# Designing a minibinder against a DUF4468 protein

The target was a DUF4468 domain-containing protein from Bacteroidota.

Target sequence: MISKKLFTLSWILLCSLFAIAQMPLDPKTGKFKYQEVVHAEGSQQEMFVRAVSWVNNNYKNAAAVTSVRDPHTGVIEGNHRIQIRLLNKDSIVEVGEMVLYHFKLQFKEGRYRYTFDKFLVRKQSRFALEQWTEKDSPDYREDQAMIQEIVDQRISQLIASLKETMDPKKEKEEEEW

Starting binder: QREYTRAELREIERRLQQKVKASGGSPEDRRALQAFLALAPEANDDDDEGASVRVDQEEIEEFERYLAQ

Folding the sequences together gives this model.
């Protein structure tokens, strides 16, 4: 028979996994950056077509999100946003700031590269998200770790969706019908 | 991953909010709601209730199991 203490401890550990996330830093600039070269079968144009599907699947207004869609050079660029929502001390969900980000997808035969970077907080003006993380800064936010977790969860979801969409196994399944 | 509509995600959030209220803000219920807010961030006004978000189905099912206990 499982004790209530063991069950409670197990549940706390599961909830803690949702709270563990730090955004990767570019060691050259010290700014938040997600970047990876991913190998996938296909031509530059085949990958471009898959990536257009990814944009359409993850953004309601894909045309407004993308600023570059260049099949000749194999580049897609865009910008979007994440609405921060946090639970306050009274257990009420409060709508916080909006985090803007840039993304860029580049394709070559046999591989693609994603970049998510240029994270900005939008208030009355825009400033870099990293400014909230420096404890000695007047811009430091005590809730910055949770805000990083929210942003990281969304970017990770987008990256996971991209890798699924760029997998040629999914393309083959659609062709075989 | 699986596509969930904004409406589906908002319903899970509503149930988590009700659970927090019913428990008087218990630490466990507060953590569950905050974890869900991180998993399914609210979109701005250029999205609608029919818009979809791709989310890990196992994570959503974990919240549903939590709500069912």

All structures and binding outcomes here were predicted by computation, not measured.

## The binder's strands and nearby polar contacts

The first mutant was Leu39Ile + Arg54Ile + Glu62Ala + Tyr66Phe. The backbone of binder Leu39 hydrogen-bonded to target Gln157, and binder Arg54 bonded to target Ser161 and Glu164; the other two made no lasting contact. Were these edits adopted, the target was predicted to be held more weakly than by the template, the best design so far. The binder shifted, Ile39 only grazed Gln157, and Ile54 packed against target Asn57. Lost polar bonds may explain the decline.

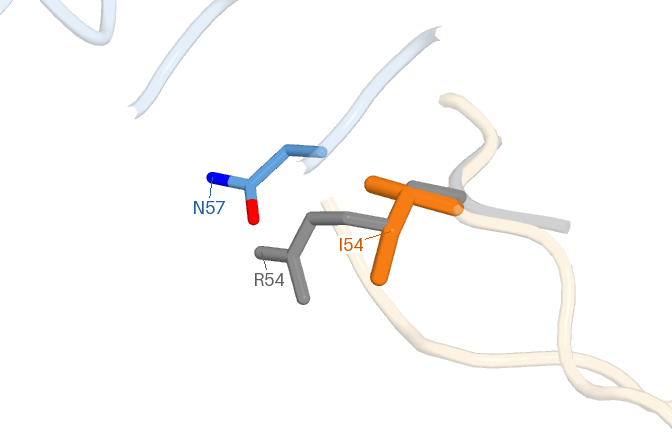
Arg54Ile beside target Asn57, with the old binder overlaid on the new pose, the old side chain gray, the new one orange and target residues blue. The close-ups each come from a single predicted structure, whose polar contacts are dashed; the description keeps to bonds found in a majority of the models.

Glu13Arg + Ala51Val + Glu59Phe + Gln69Trp replaced a salt bridge partner of target Arg85, an alanine grazing target Lys60, and two noncontacting residues. With these edits, the modelled complex seemed far more loosely bound. No reliable pose emerged, though repulsion between binder Arg13 and target Arg85 was a possible cause.

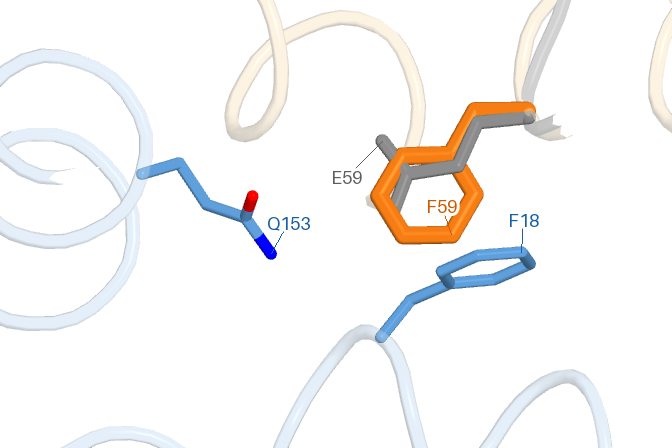
Glu59Phe overlaid on the template's pose, near target Phe18 and Gln153.

Gln1Met + Ala40Val + Arg54Gln altered Arg54 again, along with Gln1, which brushed the target helix around Ser161, and Ala40, which brushed target Arg85. Through these edits, predicted affinity fell. Met1 still only skimmed the helix, Val40 lost contact, and Gln54 grazed target Asn57, so nothing appeared to replace the arginine's bonds.

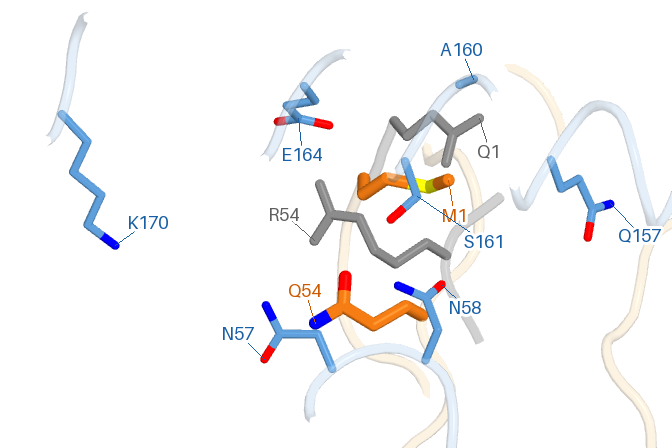
Arg54Gln and Gln1Met near target Asn57, Ser161 and Glu164.

Ala43Pro + Arg54Gln + Asp56Ser paired the same edit at 54 with changes to two noncontacting loop residues. For this mutant, the interface was predicted to bind about as before, and the template stayed. Here Gln54 kept the hydrogen bond to target Ser161, and binder Glu42 gained one to the backbone of target Gln83. The salt bridge to Glu164 thus looked dispensable in this setting.

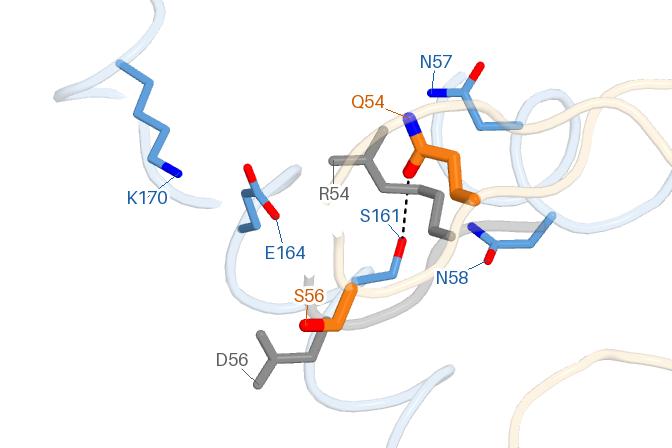
Arg54Gln and Asp56Ser near target Asn57, Ser161 and Glu164.

## The second helix and the loop after it

In Glu3Pro + Glu28Ser + Ala35Phe + Asp48Glu, the old Glu3 and Asp48 grazed target Asn57 and Lys60, respectively, while the others made no steady contact. Were this set adopted, the target was expected to be held about equally tightly. Phe35 packed against target Phe18 and Gln153, but this added hydrophobic contact brought no net gain, and the set was dropped.

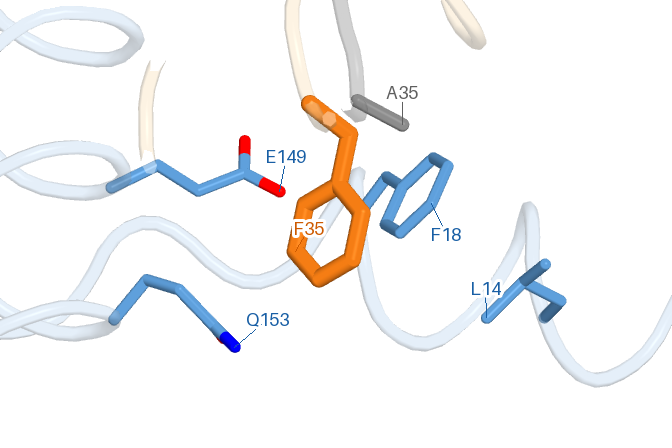
Ala35Phe near target Leu14, Phe18, Glu149 and Gln153.

Glu13Lys + Arg30Asn + Asn44His + Ala51Leu revisited positions 13 and 51. It also replaced Arg30, which packed against target Leu87 and hydrogen-bonded to Asn88 and Ser91, and Asn44, which bonded to target Arg81. With these edits, the predicted complex seemed much looser and had no dependable pose. Asparagine was probably too short to do Arg30's work, and lysine may have repelled target Arg85.

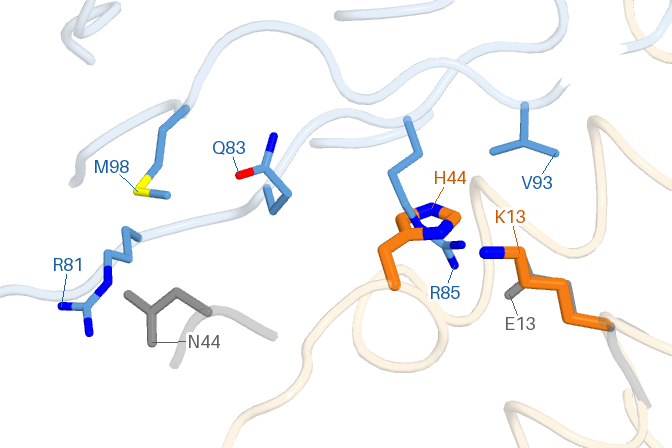
Asn44His and Glu13Lys overlaid on the template's pose, near target Arg81 and Arg85.

Gln17Ile + Asn44Leu + Asp46Trp changed a glutamine brushing target Val93 and the residues that hydrogen-bonded and salt-bridged to target Arg81. Through these edits, computed affinity fell sharply, leaving no trustworthy pose. Hydrophobic side chains presumably made poor substitutes for polar partners of an arginine.

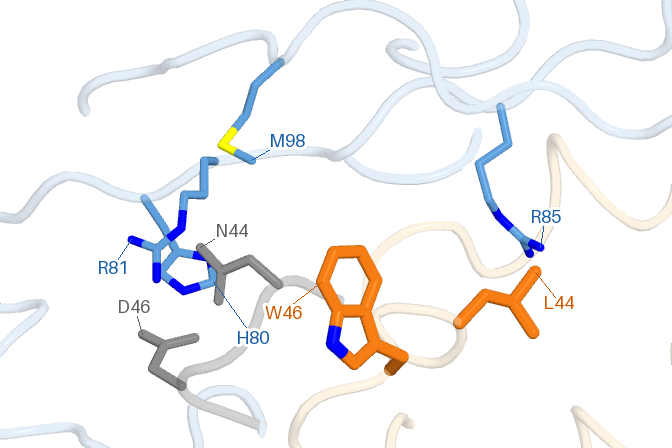
Asn44Leu and Asp46Trp overlaid on the template's pose, near target His80 and Arg81.

Gln1Val + Arg31Trp + Leu39His + Asp48Gln altered three lightly touching residues, including Arg31 beside target Ile12, and Leu39, with its backbone bond to target Gln157. For this mutant, the interface was predicted to bind worse. His39 kept that bond, but Val1 and Trp31 lost contact. The binder also shifted and its Ala38 left target Ile150, which may have cost useful packing.

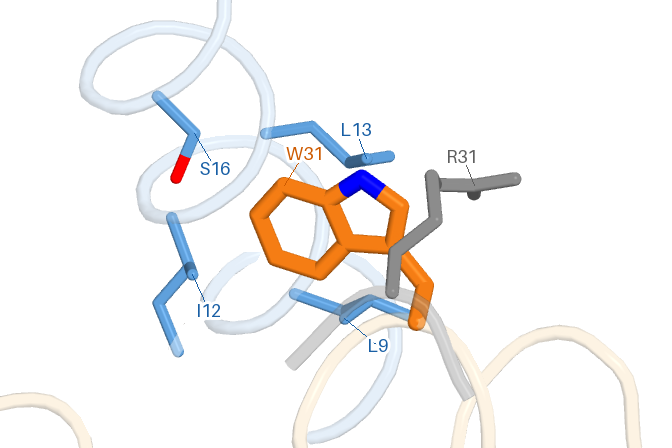
Arg31Trp near target Leu9, Ile12, Leu13 and Ser16.

Arg30Pro + Gln34Met + Ala40Gln + Tyr66Lys replaced Arg30 and Gln34, which packed against target Leu86 and Met146 and hydrogen-bonded to the Leu87 backbone. Ala40 and Tyr66 had little or no contact. Were these edits adopted, the predicted hold would be far weaker. No pose was reliable. Proline probably disturbed the helix, and neither it nor methionine could supply the old side-chain hydrogen bonds.

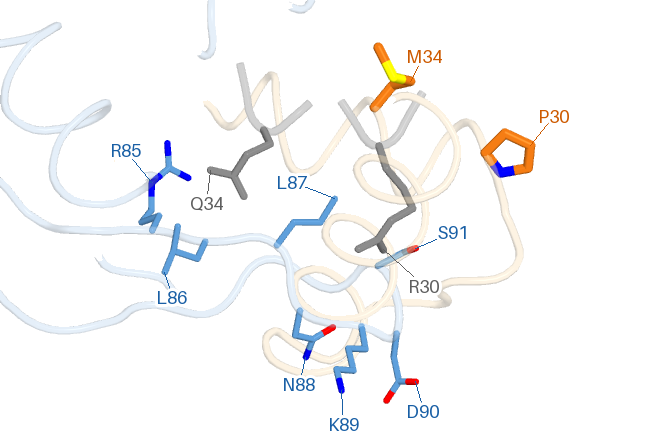
Gln34Met and Arg30Pro overlaid on the template's pose, beside target residues Arg85 to Ser91.

## The target surface from Gln157 to Arg85

Gln1Met + Leu39Ile + Ala43Pro + Glu59Arg changed the lightly touching Gln1, the backbone-bonded Leu39 and two noncontacting residues. With these edits, the modelled complex seemed more tightly bound, and this mutant became the template. Met1 packed against target Ser161, Ile39 kept its backbone bond and packed against target Gln153, and Arg59 hydrogen-bonded to Gln153. Binder Asp47 and Asp56 also engaged target Lys60 and Gln157, respectively. Only Glu59Arg was untried before, but the combination may have mattered as much.

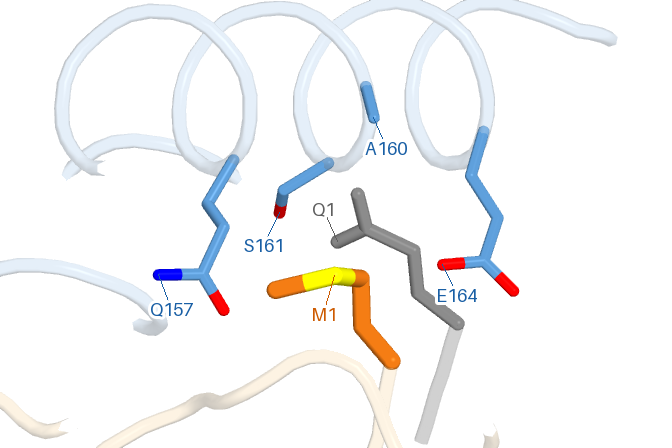
Gln1Met near target Gln157, Ala160, Ser161 and Glu164.

Next came Glu42Ala + Asn44Glu + Ser52Leu. In the new template, Glu42 packed against target Gln83, Asn44 only brushed target Arg81, and Ser52 had no steady partner. Through these edits, predicted affinity rose, and all were kept. Ala42 packed against both Gln83 and Arg85, while Glu44 skimmed target Lys60 and Arg81. Binder Asp46 gained a salt bridge to Lys60, and binder Arg31 met target Phe18. The smaller residue at 42 may have let the loop settle.

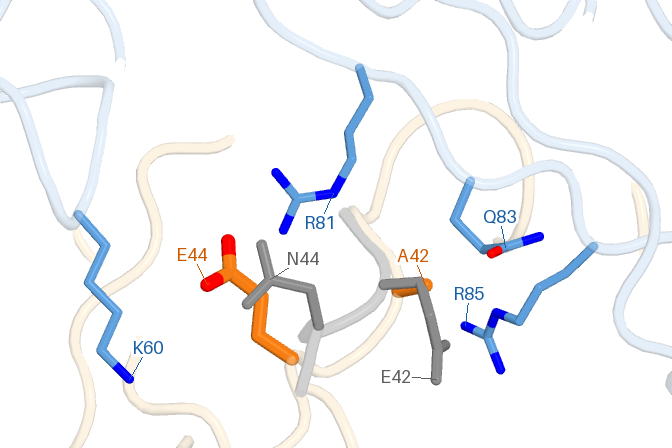
Glu42Ala and Asn44Glu near target Lys60, Arg81, Gln83 and Arg85.

Leu37Tyr + Ala38Ser + Pro43Arg followed. Leu37 lay against target Arg85, Leu86 and Val93, Ala38 lay against Ile150 and Gln153, and both backbones bonded to target Arg154; Pro43 grazed Arg85. For this mutant, the interface was predicted to bind better, making it the template. Tyr37 covered Arg85, Leu87 and Val93, Ser38 kept the alanine's packing, and Arg43 had no steady contact. The backbones of binder residues 37 and 40 now bonded to Arg85 instead of Arg154, and binder Glu13 lost its salt bridge. The broad aromatic ring plausibly suited this largely nonpolar patch.

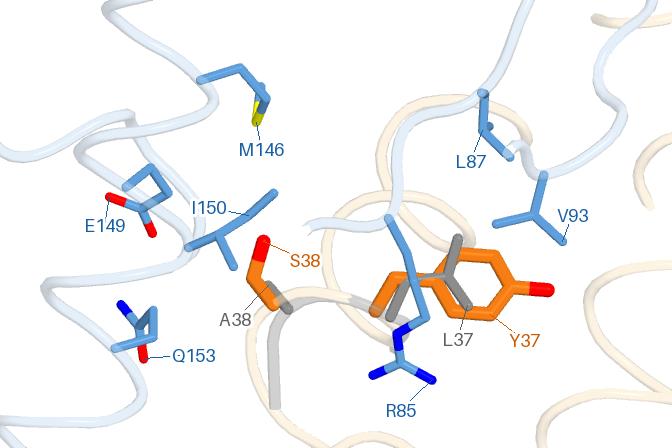
Leu37Tyr and Ala38Ser near target Arg85, Leu87, Val93, Ile150 and Gln153.

Arg31Asp + Tyr37Glu + Ala42Gly + Arg54Lys replaced that tyrosine and the alanine against target Gln83 and Arg85. By now, Arg31 had no steady contact and Arg54 only light ones. Were these edits adopted, the target was expected to be held far more weakly. No credible pose remained. A charge against target Leu87 and Val93 was a likely liability, and glycine may have loosened the loop.

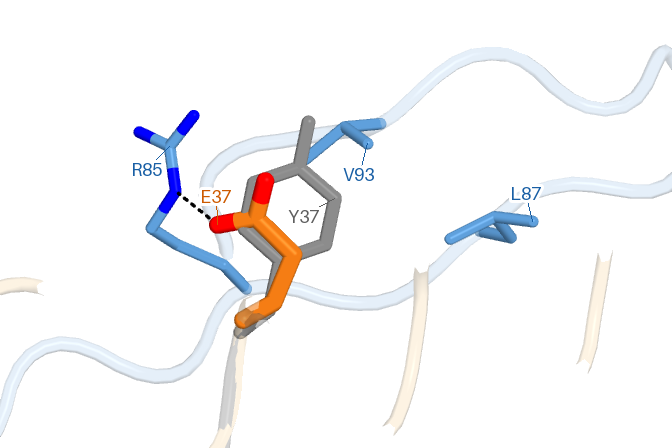
Tyr37Glu near target Arg85, Leu87 and Val93.

## The rim of the interface

In Glu28Asp + Pro41Ala + Glu62Leu, the old glutamates brushed target Trp11 and Leu17, respectively, and Pro41 packed against target Arg154. With these edits, the predicted complex seemed far looser. Asp28 and Leu62 packed against those same neighbors, but Ala41 lost contact. Binder residues 37 and 40 lost their backbone bonds to target Arg85, and Ala42 left target Gln83, suggesting that the rigid proline had organized the loop.

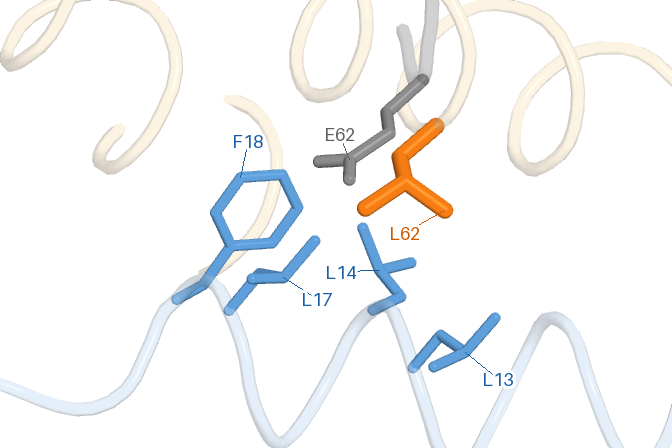
Glu62Leu near target Leu13, Leu14, Leu17 and Phe18.

Ala35Met + Arg59Asn + Glu62Phe changed residues that lightly touched target Leu17, Phe18 or Gln153. Through these edits, computed affinity fell. Met35 and Phe62 both packed against Phe18, and Asn59 grazed target Gln157, but binder Met1 and Asp56 stopped packing against Gln157. Gains around Phe18 apparently failed to repay that loss.

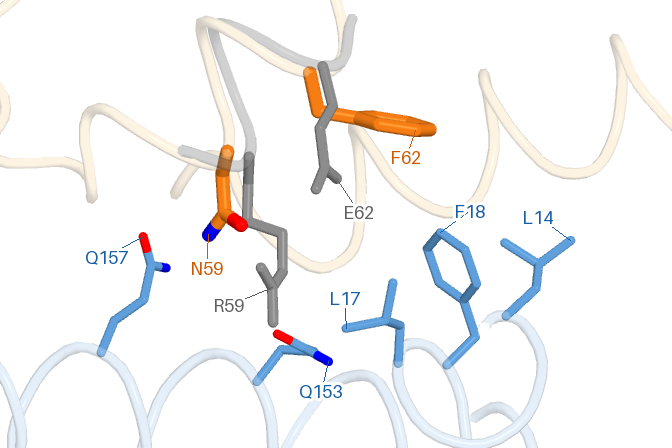
Glu62Phe and Arg59Asn near target Leu17, Phe18, Gln153 and Gln157.

Ala7Gly + Asp47Glu + Asp56Ser changed a noncontacting alanine, a salt bridge partner of target Lys60, and an aspartate resting on target Gln157. For this mutant, the interface was predicted to bind much as before, so the template stayed. Glu47 packed against Lys60 without the salt bridge. Ser56 preserved both the packing and the backbone bond to Gln157, which evidently needed no charge.

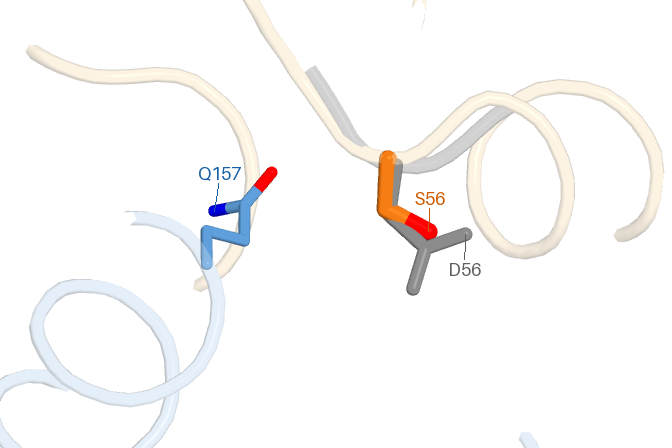
Asp56Ser beside target Gln157.

Met1Lys + Glu28Lys + Arg54Lys replaced Met1, which packed against target Gln157, Ser161 and Glu164. Glu28 grazed target Trp11, and Arg54 brushed target Asn57 and nearby residues. Were these edits adopted, the predicted hold would be far weaker. Lys1 salt-bridged to Glu164 but sat near the like charge of target Lys170, Lys28 lost contact, and Lys54 packed against Asn57. Binder Ile39 and Asp56 lost their backbone bonds to Gln157, which probably outweighed the new salt bridge.

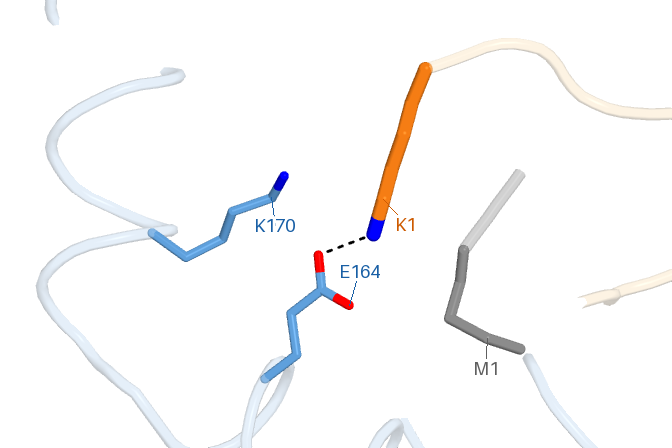
Met1Lys near target Glu164 and Lys170, with the old binder overlaid on the new pose.

## The whole interface

The best design carried Gln1Met + Leu37Tyr + Ala38Ser + Leu39Ile + Glu42Ala + Ala43Arg + Asn44Glu + Ser52Leu + Glu59Arg. It was predicted to bind far better than the starting binder, with a confidently modelled interface.

Final binder: MREYTRAELREIERRLQQKVKASGGSPEDRRALQAFYSIAPAREDDDDEGALVRVDQERIEEFERYLAQ

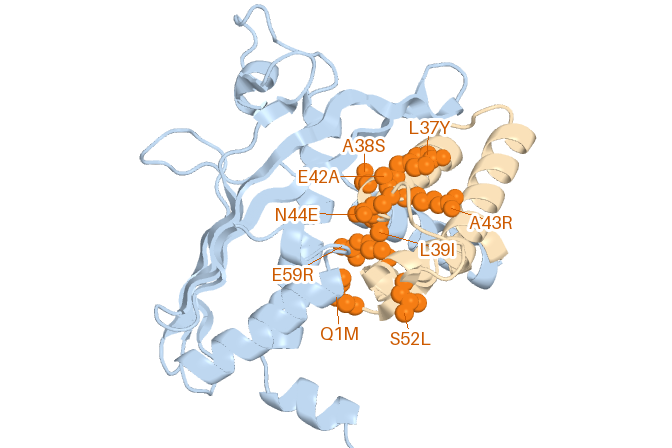
The final complex, with the target pale blue, the binder pale orange and side chains that differ from the start as orange spheres.

Because edits always came in groups, preferences at single positions remained inferences. The predictions favored a binder whose second helix gripped the target from Arg85 to Val93, with long hydrogen-bonding side chains at Arg30 and Gln34, hydrophobic Leu33 and aromatic Tyr37. They favored a small residue at 38 against target Ile150, then a loop with rigid Pro41 and small Ala42, and acidic residues at 46 and 47 facing target Lys60. Target Gln157 was best served by packing from binder Met1 and backbone bonds from binder positions 39 and 56.

The predictions disfavored mutants with proline at binder position 30, a charge at 37, lysine at 1, or hydrophobic residues at 44 and 46. Extra bulk against target Phe18 brought no predicted benefit in the combinations tried, and new rim contacts did not make up for losing the backbone bonds to target Arg85 or Gln157.